Client: The target is a bacterial histidinol-phosphatase, an enzyme of histidine biosynthesis. Its site spans helices and neighbouring loops.

The target sequence: MELDLSADGHVHTYLCGHATGTMEDYVIAAIDKGLQRITFLEHLEAGIDYAPRTWLCDDDFDFYFSEGDRLRSRYGDRLQIGLGVEVGYNPECPEVIIERLASRSWDRIGLSYHFHRLPDTRRHLNLLSRKRDNLEIMERYGCEELLSHYFDALIEAVATIPADVLCHLDAGLRHLPGRRFSGAHRQQIEVLLAAVRRSGMALEVNTSGFDLQGTPFPPTDILKRANELGIALIPGSDAHQPSDVGRYFDRLPELLSATRQPLPPSEKQH

My starting nanobody: QVQLVETGGGLVQPGGSLRLSCTASGFTFDEYIMTWYRQAPGKQRELVAVIFQDGITTNYTDSVRGRFTISRDNTKNMVYLQMNSLKPEDTAVYYCNVHLYDSWGQGTQVTVSS

Folding the sequences together gives this model.
């Protein structure tokens, strides 16, 4: 299992409204950590009714690319800087998403499902939120039901959106206490991995999971299965502050090399 | 009710200076990142300058870096943009806003005549 630990493939900035630090702060942090590459994946969402906004619009992306070009000029001899996007799938407007992605030249397109439209309203629920109001809605609609929708949406997204990497595969409802995957969810994950393989996407090893569950998103059993299917793995910190760049990358070699080999059955006397 | 009132625009010659002011009300000002945007005739609005809650951390679009200085006064709920070495391409309506907020004031016109 090969993993390029010199590259952090997923960081955010203050531009998205729920991270801190300028793009330059992240570049400096990456250099100080000894990384060779950082890829920004800032948020793009379409057709979402949710407040406050936590994604970039066109003018924000104009600023993002302008600043990225300046940073490449200033730091490019010390760090390779990628200007990418983390797009949230919305099954109600996939064509708008595809058009927006086609309107710019991205170094990487990461794919996620963040916002789920609630029944009987036009409002969306942020499935990855830790906010009390969102958690109460998750409890009311039910963890098993929402996770089923989450994985179904990702399976559709992988078949629909021309992305390079599937981000934090199992992060849906990550902050809901008692979150568990059922046997049906496990089957959906298997279908999703097969779809990722068919699409040629990579799968992210998202190290933010160490703070929440002691393992990446997704955890080791799913990463082992992805590797068996021939899916390429890419590390990402999902840093929302500069100090988080490259977090826990030093833990990945041991975690991913740990494969149990059962002892062969002992031979009875021949 | 959120209100954002921009003042200080005007007509200046190339190389001149202007200081824009923004009075903000209807929200807890010191909890938010504040911005200046501008929109020239026939162009999309662009983000020009950003200032964090601490009043120290700032960021600028490249075309104004070194010429414009954003500042804030959290005791008066004011944001400022000091614009020096003005150029004709700086001609625009200037808006202040809370970062990521989708409601705008009237703006203030800056015209730099060649």
């Amino acid at each position: 299992m090969e993993l390029d630990l010199s590259a952090d493939g997923h960081v955010h900035t203050y531009l998205c409204g729920h991270a801190t630090g300028t793009m330059e702060d992240y570049v400096i942090a990456a250099i100080d950590k000894g990384l060779q590459r950082i890829t920004f994946l800032e948020h793009l969402e379409a057709g979402i009714d949710y407040a406050p906004r936590t994604w970039l619009c066109d003018d924000d992306f104009d600023f993002y690319f302008s600043e990225g070009d300046r940073l490449r000029s200033r730091y490019g001899d010390r760090l390779q800087i990628g200007l990418g996007v983390e797009v949230g799938y919305n099954p109600e407007c996939p064509e708008v998403i595809i058009e927006r992605l086609a309107s710019r030249s991205w170094d990487r397109i990461g794919l996620s499902y963040h916002f789920h439209r609630l029944p009987d309203t036009r409002r969306h629920l942020n499935l990855l939120s830790r906010k009390r109001d969102n958690l109460e809605i998750m409890e009311r609609y039910g963890c098993e039901e929402l996770l089923s929708h989450y994985f179904d949406a990702l399976i559709e997204a992988v078949a629909t959106i021309p992305a390079d990497v599937l981000c934090h595969l199992d992060a849906g409802l990550r902050h809901l206490p008692g979150r568990r995957f059922s046997g049906a969810h496990r089957q959906q994950i298997e279908v999703l991995l097969a779809a990722v393989r068919r699409s040629g996407m990579a799968l992210e090893v998202n190290t933010s999971g160490f703070d929440l569950q002691g393992t990446p998103f997704p955890p080791t059993d799913i990463l082992k299965r992805a590797n068996e299917l021939g899916i390429a793995l890419i590390p990402g910190s999902d840093a929302h502050q500069p100090s988080d760049v490259g977090r826990y990358f030093d833990r990945l070699p041991e975690l991913l090399s740990a494969t149990r080999q059962p002892l062969p059955p002992s031979e009875k006397q021949h | 009710q959120v209100q954002l009132v921009e003042t200080g625009g005007g007509l200046v010659q190339p190389g001149g200076s202007l200081r824009l002011s923004c009075t903000a009300s209807g929200f807890t000002f010191d909890e938010y990142i504040m911005t200046w945007y501008r929109q020239a005739p026939g162009k999309q609005r662009e983000l020009v300058a950003v200032i964090f809650q601490d009043g120290i951390t700032t960021n600028y679009t490249d075309s104004v870096r070194g010429r414009f200085t954003i500042s804030r006064d959290n005791t008066k709920n004011m944001v400022y943009l000091q614009m020096n070495s003005l150029k004709p391409e700086d001609t625009a309506v200037y808006y202040c806003n809370v970062h990521l907020y989708d409601s705008w004031g009237q703006g203030t016109q800056v015209t730099v005549s060649s």

Consultant: All structures and outcomes here are computed predictions, not assay measurements. Numbering is sequential along each chain, not by an antibody scheme.

The binder's Ile33 (CDR1), Val50 and Phe52 (CDR2) surround the target's Tyr14. In CDR3, His99 hydrogen-bonds to the backbone of target Tyr14 and Leu15, while Leu100 rests against target Arg53. Binder Leu47, Asn59 and Thr61 cover target Phe63.

Client: Taking that as the working design, would swapping Ile33 to Val, Val50 to Leu and Phe52 to Gln strengthen predicted binding?

Consultant: No, it would weaken sharply. All three originally touch target Tyr14, and this candidate has no reliable pose. Their separate effects are unknown.

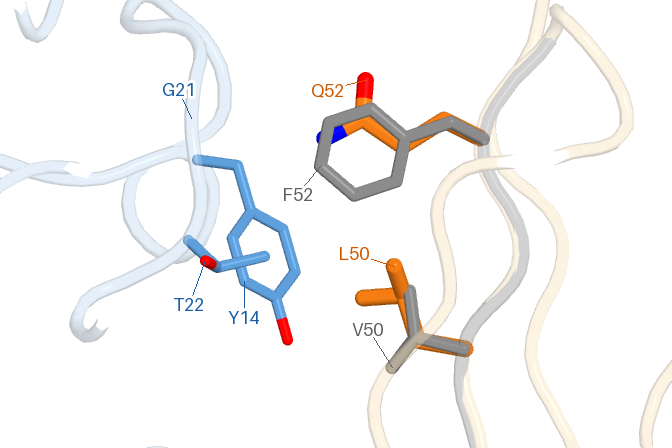
Phe52 to Gln and Val50 to Leu, overlaid on the earlier pose near target Tyr14 and Thr22, with old side chains gray, new ones orange and target residues blue. The close-ups each come from a single predicted structure, whose polar contacts are dashed; the discussion ignores those that don't recur across predictions.

Client: Say whether Leu100 to Phe raises predicted binding.

Consultant: It doesn't; it lowers it greatly. Leucine lies against target Arg53, whereas phenylalanine yields no dependable complex. The ring may be too bulky.

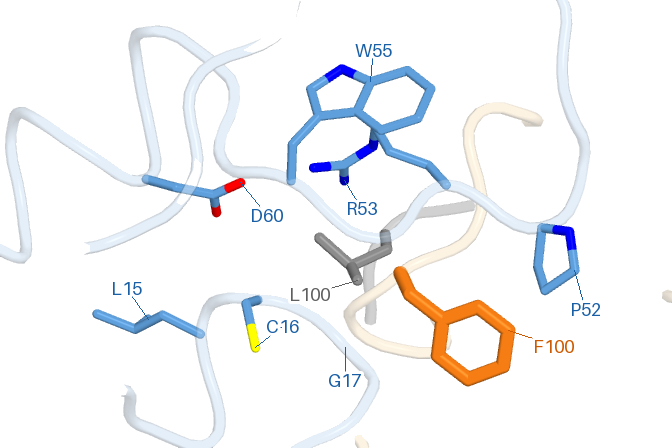
Leu100 to Phe beside target Pro52 and Arg53.

Client: Are Phe52 to Trp, Asn59 to Tyr and Asp102 to Gly harmful or helpful?

Consultant: Very harmful, as modelled, leaving placement uncertain. Larger rings might crowd target Tyr14 and Phe63; CDR3's Asp102 only grazes target Arg53 to begin with.

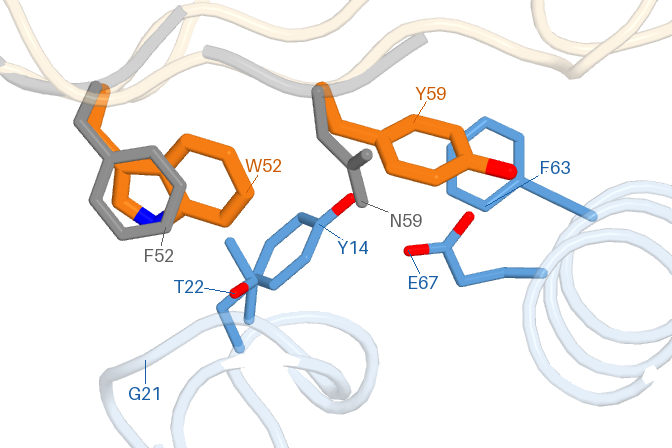
Phe52 to Trp and Asn59 to Tyr, overlaid near target Tyr14 and Phe63.

Client: Do Ile33 to Asp, Val50 to Pro and Asp102 to Gly reduce predicted binding?

Consultant: Yes, severely, and no clear pose emerges. Charge and proline are plausibly poor replacements for the hydrocarbon side chains against target Tyr14.

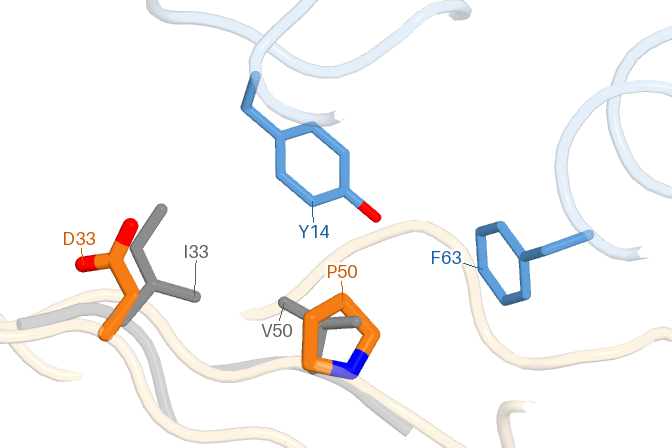
Ile33 to Asp and Val50 to Pro, overlaid near target Tyr14 and Phe63.

Client: With Phe52 to Leu, Ile56 to Val and Leu100 to Gly, would predicted binding get stronger?

Consultant: No, much weaker, without a settled pose. Ile56 in CDR2 has no lasting target contact, so I suspect the lost packing against target Tyr14, Thr22 and Arg53.

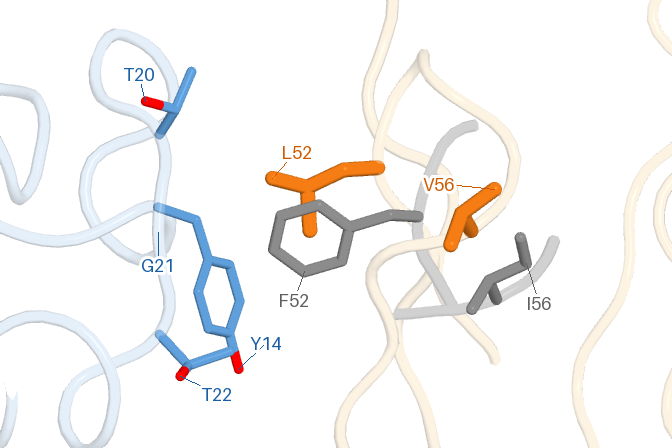
Phe52 to Leu and Ile56 to Val near target Tyr14 and Thr22.

Client: Say whether Val50 to Leu, Asn59 to Met and Leu100 to Pro raise predicted binding.

Consultant: They lower it drastically, and docking becomes unreliable. Contacts with target Tyr14, Phe63 and Arg53 are all altered together, so blame can't be assigned.

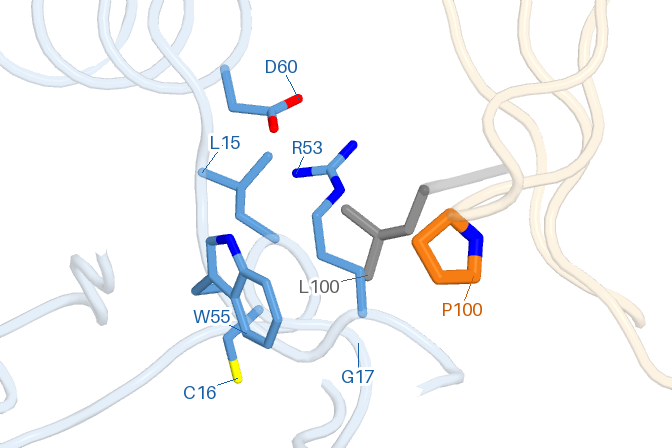
Leu100 to Pro, overlaid near target Leu15 and Arg53.

Client: Are Ile33 to Phe, His99 to Glu and Leu100 to Tyr harmful or helpful?

Consultant: The prediction is strongly harmful, with no trustworthy pose. Unlike histidine, glutamate normally can't donate hydrogen bonds to the target's backbone, and the added rings may not fit.

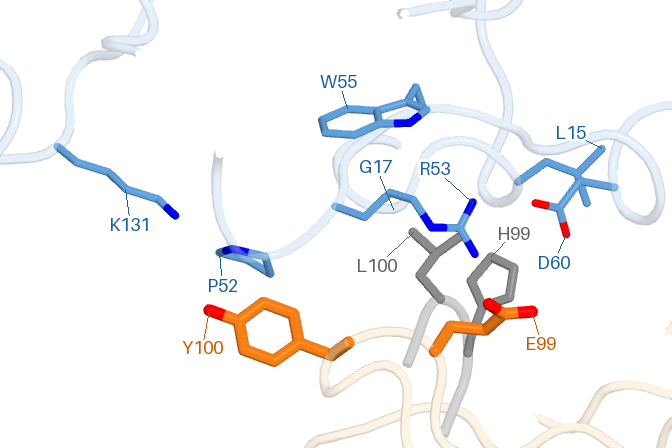
Leu100 to Tyr and His99 to Glu, overlaid near target Leu15 and Arg53.

Client: Does Leu100 to Gln reduce predicted binding?

Consultant: No, binding holds about level. Glutamine keeps the packing on target Arg53 and adds hydrogen bonds to it and to the target's Leu15 backbone. These perhaps only repay the cost of shedding water. Leucine stays.

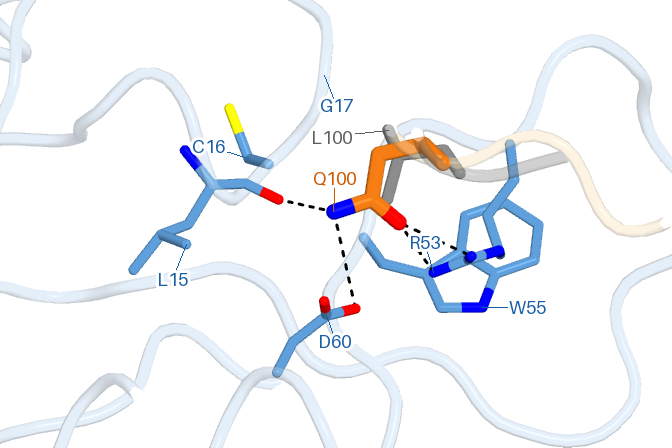
Leu100 to Gln beside target Leu15 and Arg53.

Client: Would Phe52 to Val, Asn59 to Met and Leu100 to Val strengthen predicted binding?

Consultant: No, it would fall steeply, with no convincing pose. The original side chains meet target Tyr14, Phe63 and Arg53, and any of the swaps could be responsible.

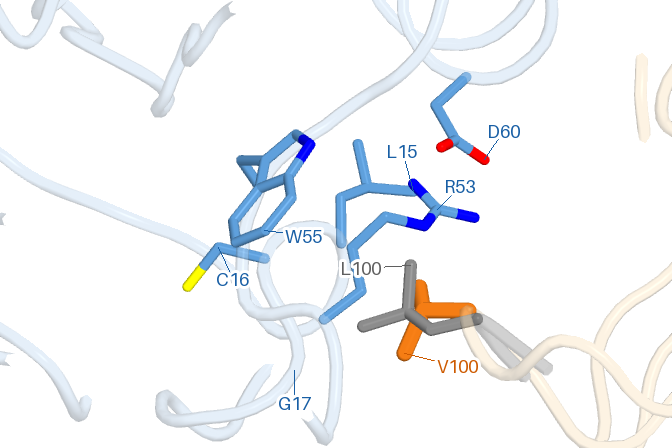
Leu100 to Val, overlaid near target Leu15 and Arg53.

Client: Say whether Phe52 to Val alone raises predicted binding.

Consultant: It lowers it heavily, leaving the complex unresolved. Valine probably can't span target Tyr14 and Thr22 as the ring does. This swap alone could account for the previous candidate's result.

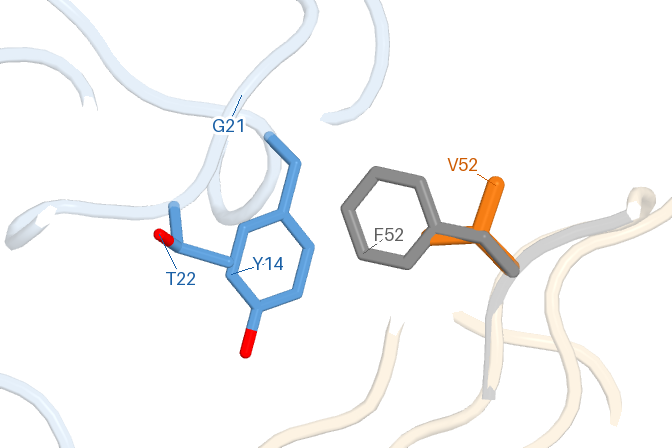
Phe52 to Val, overlaid near target Tyr14 and Thr22.

Client: Is Val50 to Ile harmful or helpful?

Consultant: Very harmful in the prediction. Just one extra carbon costs a credible pose, suggesting that valine fits snugly against target Tyr14.

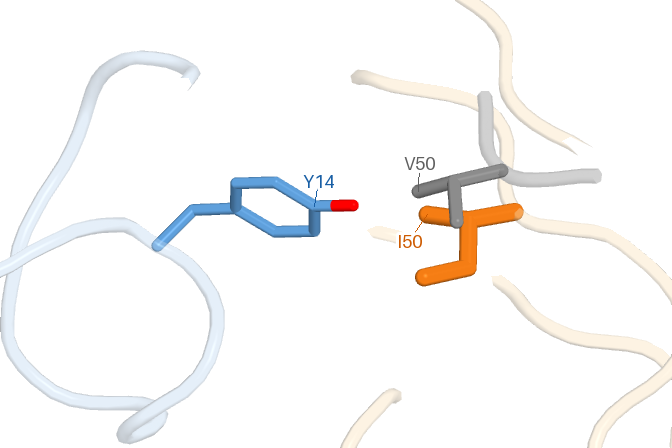
Val50 to Ile beside target Tyr14.

Client: Does Leu100 to Ile reduce predicted binding?

Consultant: Yes, plainly. The side chain leaves target Arg53 for target Gly17 and Pro52. Binder His99 gains a backbone hydrogen bond to Arg53 but loses its packing and hydrogen bond with target Tyr14, apparently a poor trade.

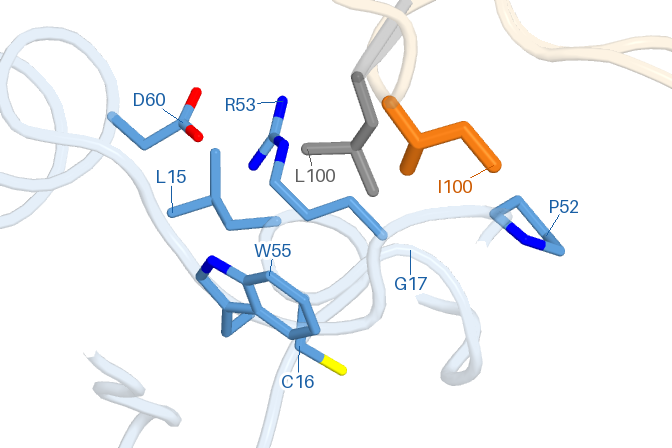
Leu100 to Ile near target Gly17, Pro52 and Arg53.

Client: With Ile33 to Met, would predicted binding get stronger?

Consultant: No, far weaker, with no well-defined pose. Methionine is also hydrophobic, so isoleucine's branched shape probably matters against target Tyr14.

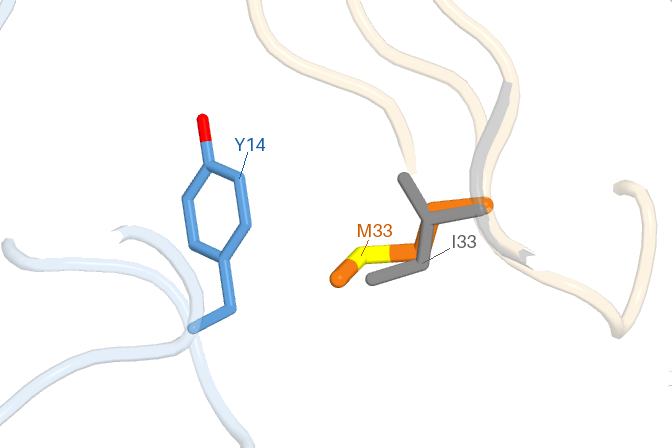
Ile33 to Met, overlaid near target Tyr14.

Client: Say whether Val50 to Ala, Phe52 to Val and Asp102 to Arg raise predicted binding.

Consultant: They lower it greatly, and placement is doubtful. Packing around target Tyr14 presumably thins, but Val52 is damaging by itself, so the other swaps can't be judged.

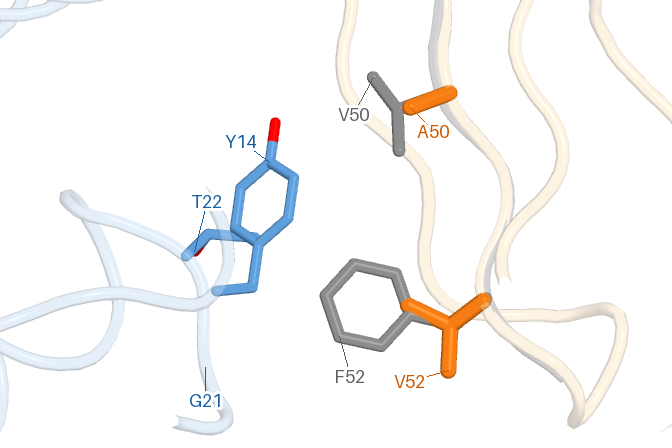
Phe52 to Val and Val50 to Ala, overlaid near target Tyr14 and Thr22.

Client: Are Tyr32 to Ser, Gly55 to Glu and Leu100 to Ile harmful or helpful?

Consultant: Helpful, the prediction says, and this becomes the working design. Ile100 now packs against target Pro52 and Arg53, hydrogen-bonding to Arg53 through its own backbone, although binder His99 loses its hydrogen bond to target Tyr14.

Since Ile100 alone does worse, Ser32 in CDR1, Glu55 in CDR2 or both seem to matter. Neither position steadily touches the target before or after, so contacts don't explain how.

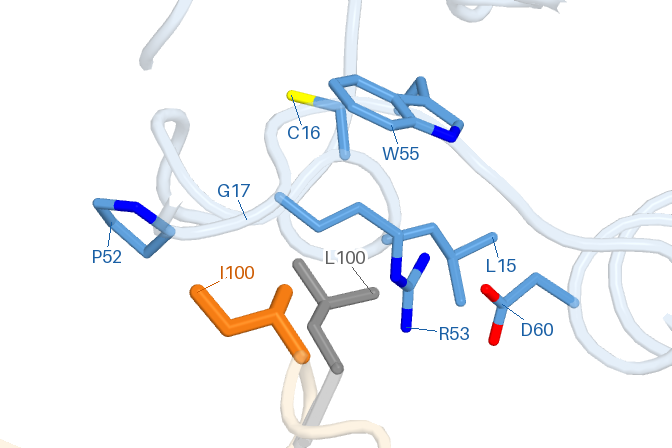
Leu100 to Ile beside target Pro52 and Arg53.

Client: From there, does Ile100 to Val reduce predicted binding?

Consultant: No, it increases it, and valine joins Ser32 and Glu55 in the working design. It still rests on target Arg53, but gives up the backbone hydrogen bond and the contact with target Pro52. Those losses don't explain the gain; perhaps the smaller side chain seats more easily.

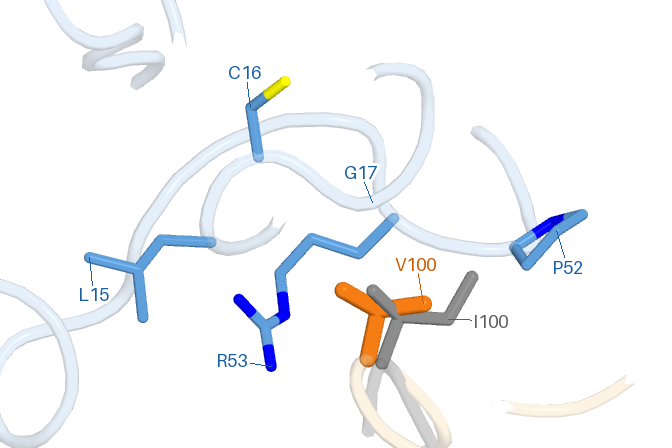
Ile100 to Val beside target Pro52 and Arg53.

Client: With Val50 to Phe, would predicted binding get stronger?

Consultant: No, it would weaken greatly, with no secure pose. A ring probably overfills valine's space beside target Tyr14, so valine stays.

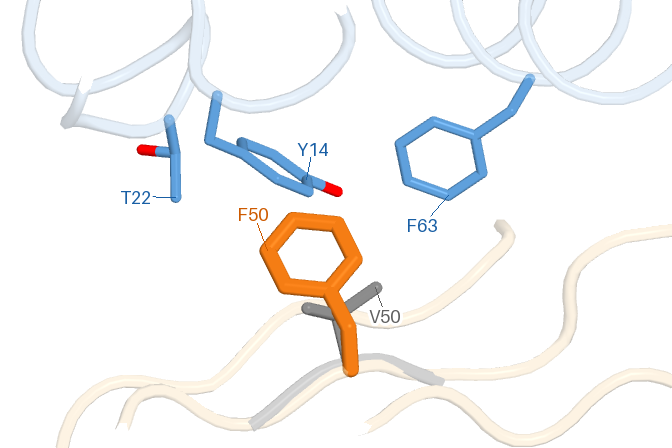
Val50 to Phe, overlaid near target Tyr14, Thr22 and Phe63.

Client: Which design comes out best?

Consultant: The one carrying Tyr32 to Ser, Gly55 to Glu and Leu100 to Val. Its predicted binding is far better than the start's, with moderate confidence in the interface.

Its sequence: QVQLVETGGGLVQPGGSLRLSCTASGFTFDESIMTWYRQAPGKQRELVAVIFQDEITTNYTDSVRGRFTISRDNTKNMVYLQMNSLKPEDTAVYYCNVHVYDSWGQGTQVTVSS

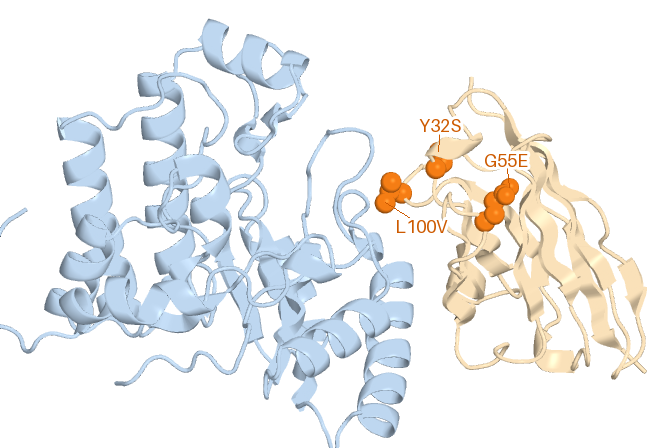
The whole final complex, with the target pale blue, the binder pale orange and changed side chains as orange spheres.

Client: What does this target want from a binder?

Consultant: The predictions favor a close hydrophobic fit around target Tyr14: branched Ile33, small Val50 and aromatic Phe52 on the binder. Every candidate altering those does much worse. Binder His99 packs there too and hydrogen-bonds to the target's Leu15 backbone, while binder Asn59 ends up hydrogen-bonding to Tyr14; neither is swapped alone.

On the framework, Leu47 and Thr61 cover target Phe63, and Arg45 and Arg65 form salt bridges with target Asp59 and Glu67 respectively, though Arg65 also sits near the like-charged target Arg70. These positions are never varied.

At binder position 100, the predictions favor compact valine against target Arg53, in the company of Ser32 and Glu55. They argue against rings at 100, extra bulk at 50, and shrinking Phe52.